Substitutions in a minibinder against a BppU N-terminal domain-containing protein

A tryptophan, set among phenylalanines and aliphatic side chains beside an acidic loop, marked the binding site on the target, a BppU N-terminal domain-containing protein from Rhizobiaceae. All structures and effects on binding described here were computed rather than measured.

Target sequence: MFEARFEQVSNRADWVQPFEIVDDDTGETITDFTGVEVTIEVREQGSSYARLSASIDNGKITDLGNGVLEWQFPRSDMTGLCSGSYEIGVTIERDDLTTQYLIGIVPIVDGIVSI

Starting binder, 94 residues: SAERFYEAFARSLRERYGRVLVIRLLGSDPRTIFNIGDKVLVIKEVIITPGRIRISYVVNGRSYVREFRISSSAGFTEEEVRRIAEEIFRELAR

Predicted complex (target, then binder):
């Protein structure tokens, strides 16, 4: 599997990432998420079990306006993760259709100032 | 403009390879992620200058910078973008 690597993320820090999704039909950024659910999942490589899950429904994806979404995992969520390479996927639910995509690999590293 | 390039690029991939999801990561390390079936292409930067398009992208954990000639100082055509998309996707599909 060929994936992009994200910048590394500390398991001793909050993880906050703004992002946009482009509408496949219009080619423009989605700005209205009525009836749309977005879920970001982070899993150990080869696992079907999500170690982190952020969605609009669970409040860990925030709509910042003008099409900008932001996923957020507080330090308390992050501290349970061992260092290693993790897969990041996105699930989009719209119009009774659910699609899931692997979007990259993130290296999770032990925080240098916390033991 | 880079936005027009990304739109044409995604369209070219969609026409040939089917469903393409595009996600733009913002912030200190911005990138545009294209999901094409089970493959992921990451474009970090597109620079359009007269007669050339320079693309910085990541395939299989490796960074590449390529320049592509275009026929007009006023911009690029859909056909030129399709050619570029096909070249980059062939590298991804290896």
């Amino acid at each position: 599997m060929f994936e992009a690597r994200f910048e590394q993320v500390s398991n001793r820090a909050d993880w906050v990432q703004p992002f946009e999704i482009v509408d496949d039909d219009t080619g423009e950024t989605i700005t209205d998420f009525t009836g749309v659910e977005v879920t970001i999942e982070v899993r150990e490589q080869g696992s079907s079990y999500a170690r982190l899950s952020a969605s609009i429904d669970n409040g860990k994806i925030t709509d910042l306006g003008n099409g900008v979404l932001e996923w957020q995992f507080p330090r308390s969520d992050m501290t349970g993760l061992c260092s290693g390479s993790y897969e990041i996927g996105v699930t989009i639910e719209r119009d009774d259709l659910t699609t899931q995509y692997l979007i990259g690999i993130v290296p999770i590293v032990d925080g240098i100032v916390s033991i | 403009s880079a936005e027009r390039f990304y739109e044409a690029f995604a369209r070219s991939l969609r026409e040939r390879y089917g469903r393409v999801l595009v996600i733009r990561l913002l912030g200190s390390d911005p990138r545009t992620i294209f999901n094409i079936g089970d493959k992921v292409l990451v474009i970090k930067e597109v620079i359009i200058t007269p007669g050339r398009i320079r693309i910085s992208y990541v395939v299989n954990g490796r960074s590449y910078v390529r320049e592509f000639r275009i026929s007009s100082s006023a911009g690029f055509t859909e056909e030129e973008v399709r050619r570029i998309a096909e070249e980059i996707f062939r590298e991804l599909a290896r």

The binder's first strand paired with the target strand running from Q17 to V22. Each variant was made from, and compared with, the best design so far, termed the incumbent. Substitutions always refer to the binder.

Variant 1. In A10I+V40I, helical A10 had made no steady contact, and V40, on the third strand, had only grazed target F2, E3, A4, L102 and I103. Predicted binding was enhanced. I40 settled against target L102, I10 brushed target V22, D24 and G27, and binder R14 reached target D25. The larger hydrophobic side chains probably filled spare room, though their contributions were not separated. Both were carried forward.

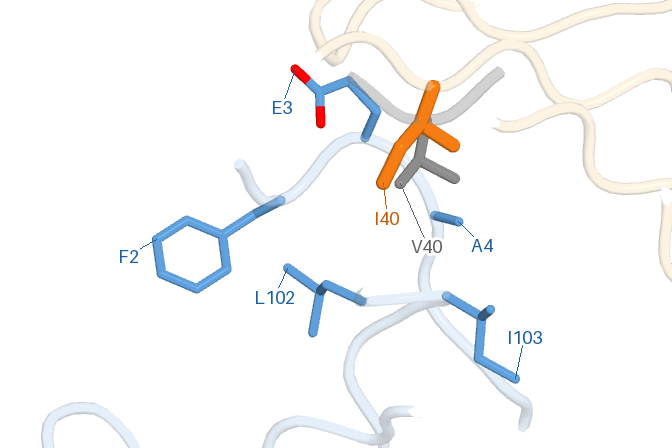
V40I beside target F2, E3, A4, L102 and I103, with the old side chain gray, the new one orange and target residues blue. Throughout, dashed lines are the polar contacts of just the one model drawn; the description keeps to bonds found in a majority of the models.

Variant 2. L25N+I33M replaced a first-strand leucine lying against target F6, Q17 and W71 and a second-strand isoleucine touching target I103. The pair greatly weakened modelled binding. N25 lost W71, and M33 traded I103 for F6. A polar amide probably suited this aromatic pocket poorly, although the methionine may have contributed.

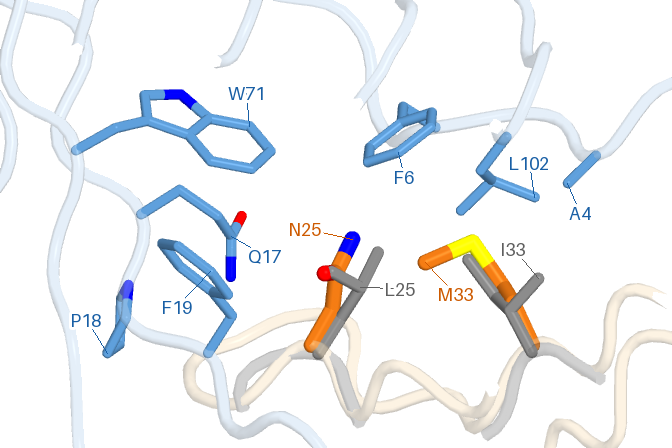
L25N+I33M with target F6, Q17, W71 and nearby residues.

Variant 3. R24Q+L26V altered first-strand R24, which formed a salt bridge with target E20 and a hydrogen bond to T29, and loop residue L26, which covered target P18, E20 and V68. Should the binder carry both, its affinity was predicted to fall. The backbone hydrogen bonds survived, but neutral Q24 lost both polar side-chain links and the shorter V26 missed V68. Either loss could explain the decline.

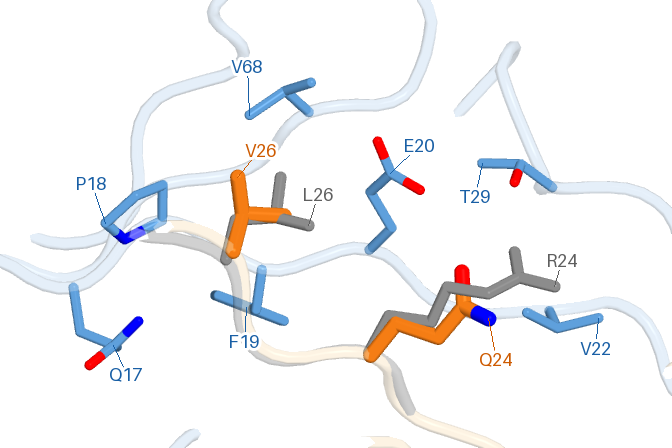
R24Q+L26V with target P18, E20, T29, V68 and their neighbours.

Variant 4. In R19V+I33T, loop residue R19 had lightly touched target D24 and Y101, while I33 had rested on target I103. Computed binding was sharply diminished. V19 kept the faint contacts and T33 only skimmed I103. Elsewhere, binder R14 lost its hydrogen bond to the target D24 backbone, and binder I23 lost target V90. Removing a positive charge near the acidic loop, or hydrophobic bulk from the sheet, may have been responsible.

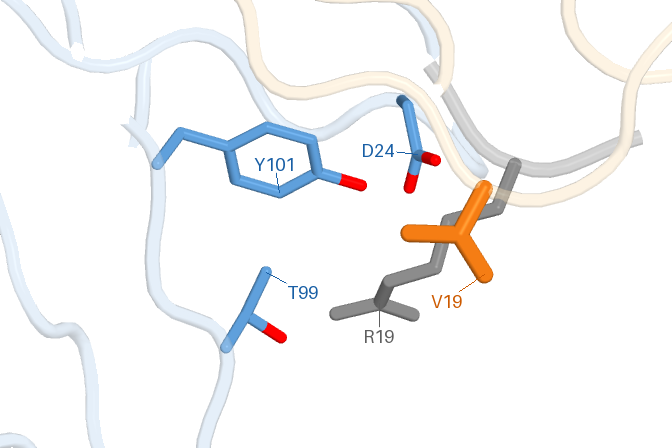
R19V with target D24, T99 and Y101.

Variant 5. L21S+V22S changed loop residue L21, which leaned on target Y101, and first-strand V22, which met the target's own V22 through both backbone and side chain. The two serines weakened predicted binding. S21 still touched Y101, whereas S22 retained only the backbone hydrogen bond, and several other contacts shifted. Serine offers less nonpolar surface and favors strands less than valine, which may have loosened the pairing.

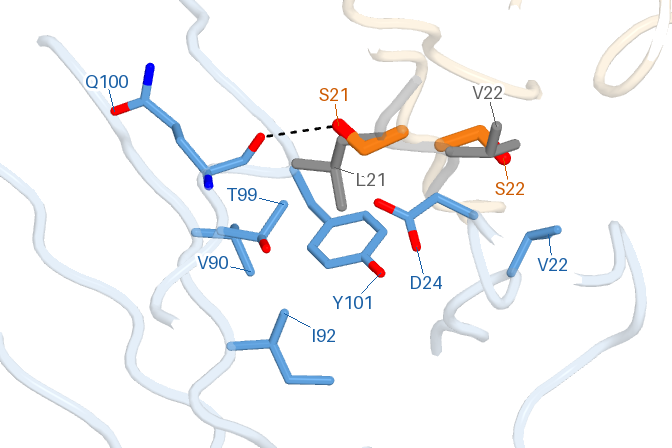
L21S+V22S with target V22, D24, Y101 and surrounding residues.

Variant 6. R14K+L26I involved helical R14, which engaged target D24 and formed a salt bridge with D25, and L26, over target P18, E20 and V68. With these substitutions, affinity was expected to hold about steady. K14 formed salt bridges with both aspartates, and I26 kept the leucine's contacts while adding F19. Preserving charge at one position and aliphatic size at the other apparently sufficed, but the incumbent stayed.

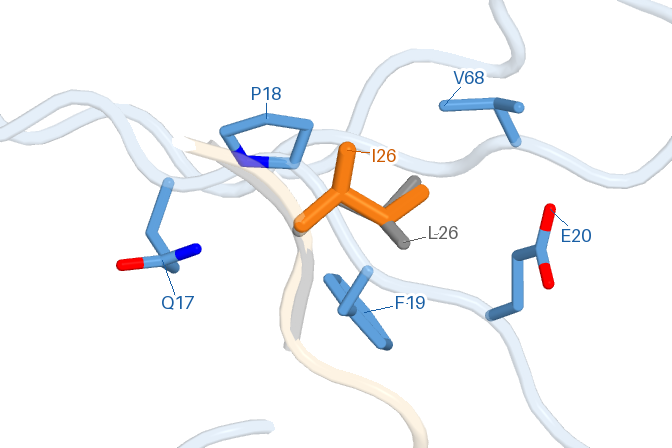
L26I with target Q17, P18, F19, E20 and V68.

Variant 7. In R24E+L26R, the residues replaced were the salt-bridge partner of target E20 and the leucine covering target P18 and V68. Predicted binding was severely diminished, and the binder could not be placed reliably. A glutamate would be expected to repel E20, and an arginine would bring charge onto a largely nonpolar patch.

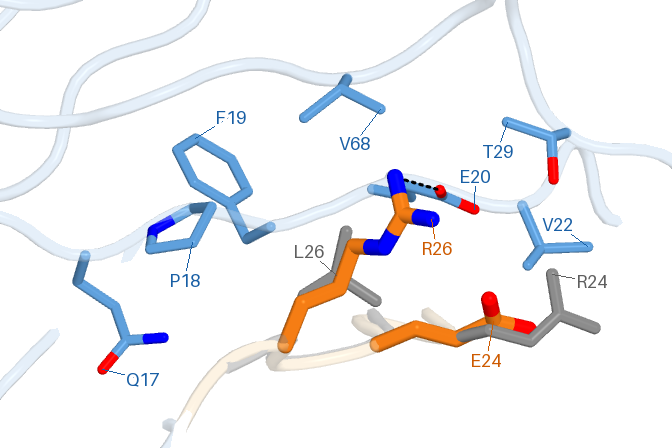
R24E+L26R with target P18, E20, T29, V68 and their neighbours.

Variant 8. L25E+L26F exchanged the adjacent leucines facing target F6, Q17 and W71 and target P18, E20 and V68, respectively. Together they weakened modelled binding drastically, leaving no trustworthy arrangement of the complex. Burying a carboxylate among aromatic rings was a likely cost, and the bulkier phenylalanine may have added another.

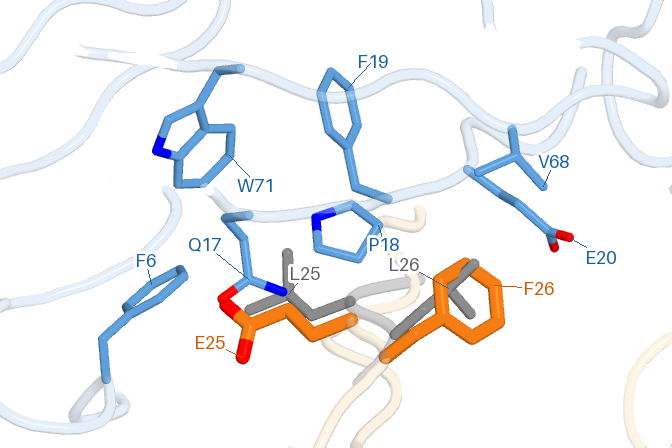
L25E+L26F with target F6, P18, V68, W71 and nearby residues.

Variant 9. V22T+D29A altered the valine paired with target V22 and a loop aspartate close to the like charge of target E7. For a binder carrying both, predicted affinity was essentially unchanged. T22, branched like valine, kept its backbone and side-chain contacts. A29 touched E7 without repulsion, but binder R31 lost a hydrogen bond to the target R5 backbone and binder I33 left target I103. Small gains and losses may have cancelled, and neither substitution was retained.

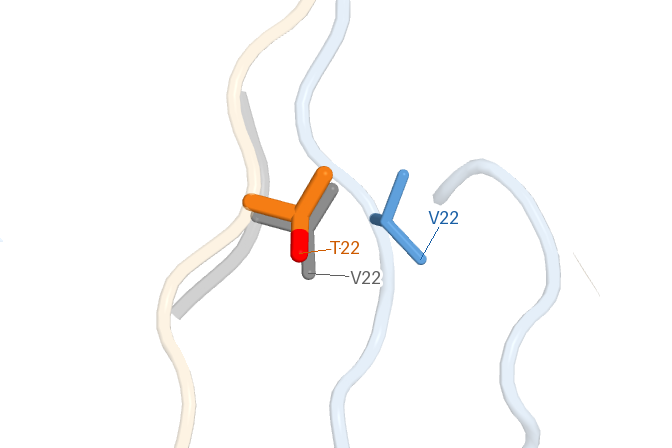
V22T with target V22.

Variant 10. In L26A+G61S, L26 had spanned target P18, E20 and V68, and loop residue G61 had glanced off target F2 and E3. Computed binding was diminished. A26 kept its backbone hydrogen bonds but lay against P18 alone, and binder R24 lost its salt bridge with target E20. A new hydrogen bond from S61 to the target E3 backbone apparently did not compensate.

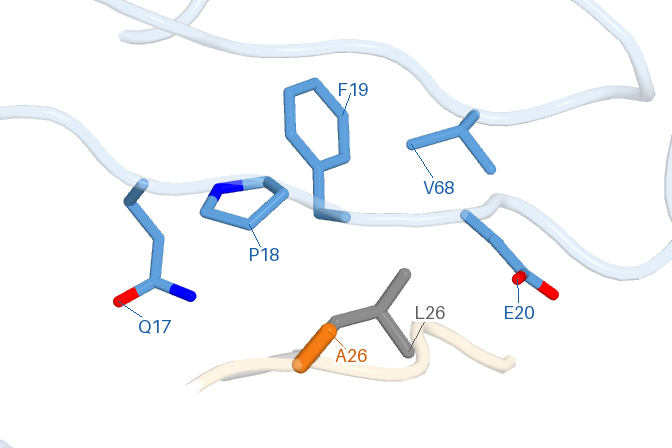
L26A with target Q17, P18, F19, E20 and V68.

Variant 11. L26F+S28D replaced the same leucine and a loop serine hydrogen-bonded to target E7. This combination greatly weakened predicted binding. F26 reached target F19 but lost V68, D28 made no lasting contact, and binder R24 let go of target T29. The ring may have fitted poorly, and the aspartate was probably disfavored near E7.

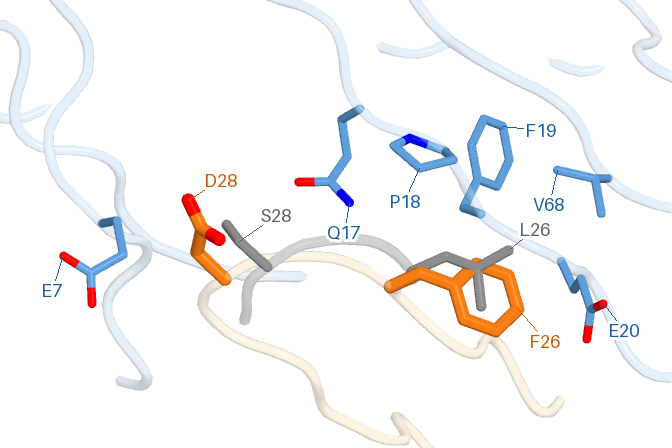
L26F+S28D with target E7, P18, F19, V68 and neighbouring residues.

Variant 12. L21I+L25A changed the leucine on target Y101 and the one against target F6, Q17 and W71. Should the binder carry this pair, its affinity was predicted to fall steeply. I21 kept Y101, but A25 reached only F6, and new contacts appeared elsewhere without rescuing the design. As in variant 2, W71 was vacated, suggesting that this pocket needed a full-sized hydrophobic side chain.

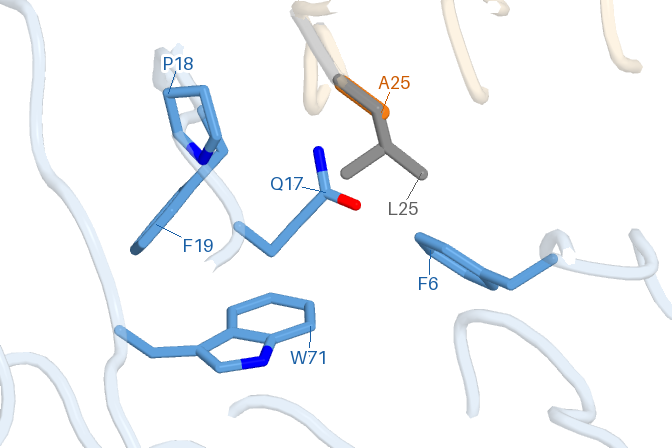
L25A with target F6, Q17, P18, F19 and W71.

Variant 13. In I23D+G61T, first-strand I23 had nestled against target F19, V90 and I103, while G61 had lain at the margin near target F2 and E3. Modelled binding was greatly diminished, and the binder's position became uncertain. A charge forced into this hydrophobic cluster was the likelier cause, although the threonine was not tested alone.

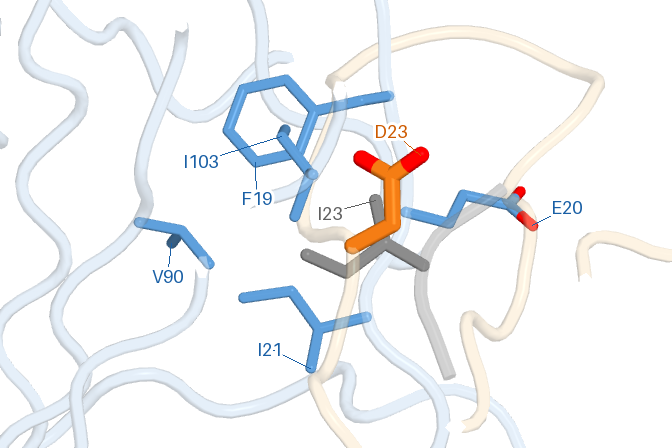
I23D, laid onto the earlier design's pose, with target F19, E20, I21, V90 and I103.

Variant 14. L21P+N35K replaced the leucine on target Y101 and second-strand N35, which touched Y101 and hydrogen-bonded to the target L102 backbone. The pair strengthened predicted binding. P21 kept Y101, K35 lay along target Q100 and I103 instead, and binder I33 left I103. On the helix, I10 closed onto target V22, and the R14 side chain shifted from target D24 and D25 toward T26 and G27. Proline may have stiffened the loop leading into the paired strand, while lysine's long chain may have covered more surface. Both entered the incumbent.

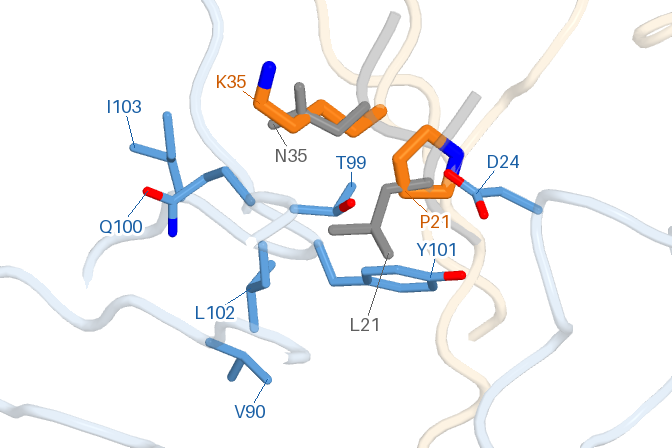
L21P+N35K with target Q100, Y101, L102, I103 and nearby residues.

Variant 15. G27W+K35Y altered a loop glycine that just reached target P18 and the lysine along target Q100 and I103. With both present, affinity was expected to drop sharply. W27 lay against P18, and Y35 recovered the asparagine's former contacts with target Y101 and L102. However, binder I23 lost target F19, R24 lost target T29, and R14 lost target T26. The added bulk, or the loss of glycine's flexibility, may have displaced the paired strand.

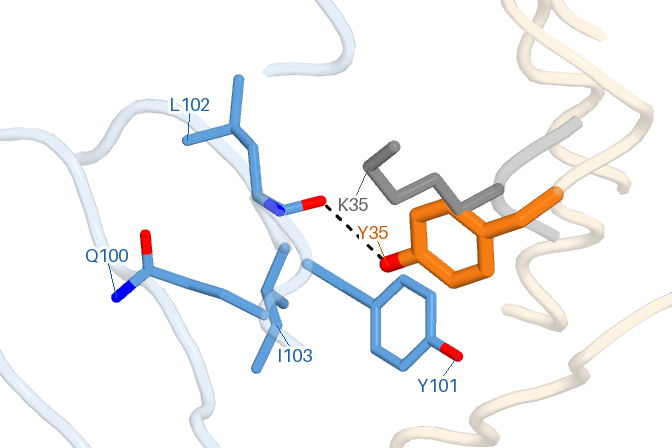
K35Y with target Q100, Y101, L102 and I103.

Variant 16. In V20N+D29N, loop residue V20 had only brushed target D24, and D29 had sat near target E7. Predicted binding was strongly diminished. N20 made a backbone hydrogen bond to D24 and N29 touched E7, while binder P21 slid from target Y101 to I92 and R14 moved back toward target D25. Since removing the charge at position 29 had been tolerated in variant 9, a reshaped loop around position 20 seemed the likelier cause.

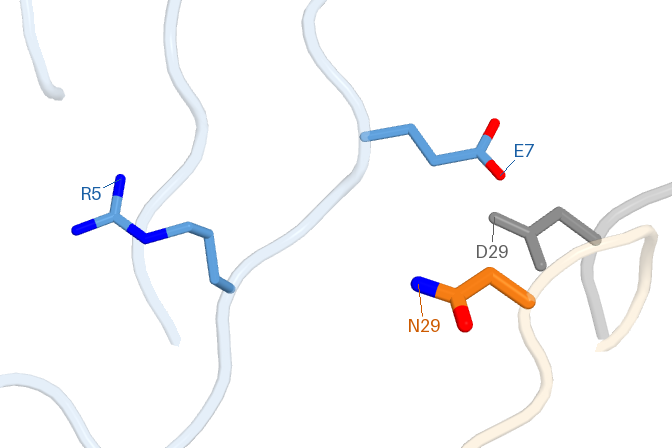
D29N with target R5 and E7.

Variant 17. V20N+I70V combined the same change near target D24 with the shortening of a loop isoleucine that had no stable target contact. This pair greatly weakened computed binding, and no dependable complex emerged. The old contacts did not explain so large an effect. The recurrence of V20N suggested that the valine supported the binder's own structure.

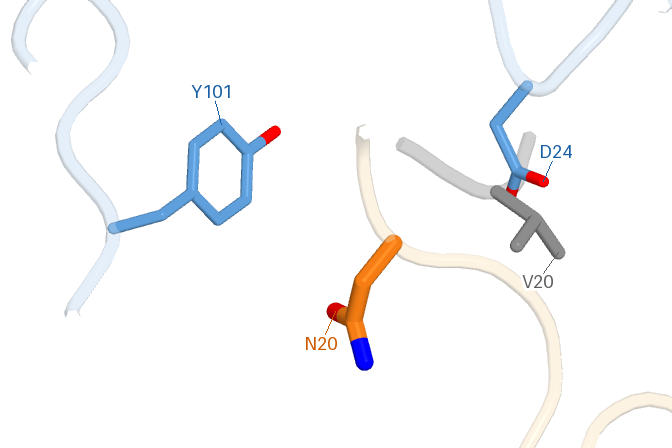
V20N with target D24 and Y101.

Variant 18. I23H+L26M replaced I23, now against target F19, V90 and Y101, and L26, over target P18, F19, E20 and V68. Should the binder carry both, its affinity was predicted to fall steeply, and its placement could not be trusted. As with aspartate, a polar side chain at position 23 probably suited the hydrophobic cluster poorly, though the methionine's share remained unknown.

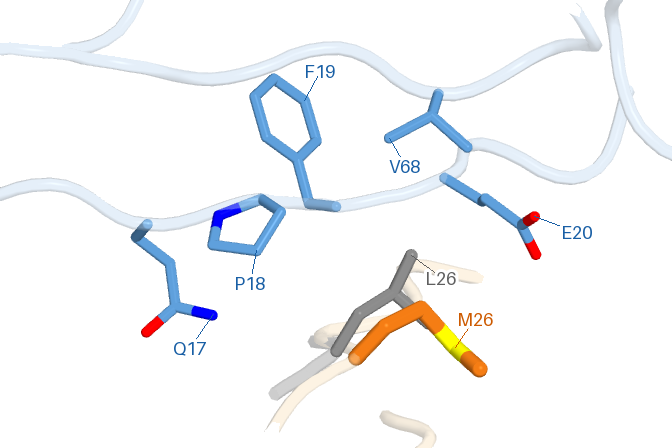
L26M, laid onto the earlier design's pose, with target Q17, P18, F19, E20 and V68.

The best design overall was variant 14, which carried A10I+L21P+N35K+V40I. Its interface was modelled with confidence, and it was predicted to bind far better than the starting design.

Final binder: SAERFYEAFIRSLRERYGRVPVIRLLGSDPRTIFKIGDKILVIKEVIITPGRIRISYVVNGRSYVREFRISSSAGFTEEEVRRIAEEIFRELAR

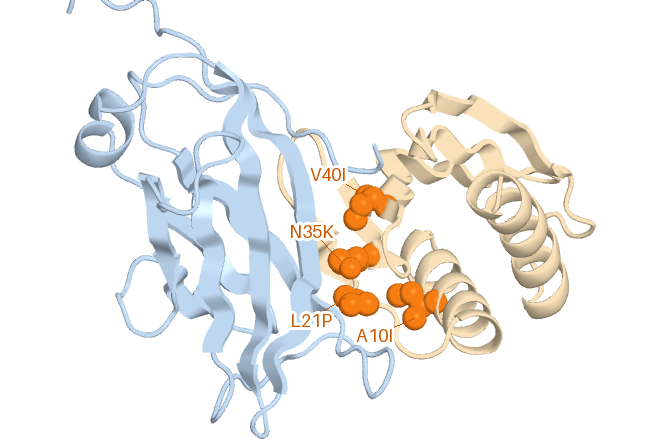
The final complex, with the target pale blue, the binder pale orange and side chains differing from the start as orange spheres.

Because every variant carried two substitutions, preferences at single positions remained inferences. The predictions favored a binder strand paired with target P18 to V22 and anchored by aliphatic side chains: isoleucine at binder position 23 against target F19 and V90, leucine at 25 against target F6 and W71, and leucine or isoleucine at 26, reaching target V68. They also favored a branched valine or threonine at binder position 22, arginine at 24 opposite target E20, and arginine or lysine at 14 beside the acidic loop. The gains came around this core, from isoleucines at 10 and 40 and from proline at 21 together with lysine at 35.

The predictions disfavored polar or charged residues at binder positions 23 and 25, alanine at 25, and smaller, aromatic or charged residues at 26. Variants that replaced binder R19, V20, G27 or I33, or put an acid at 24 or 28, also fared poorly. New peripheral contacts did not rescue designs that disturbed the paired strand and its hydrophobic anchors.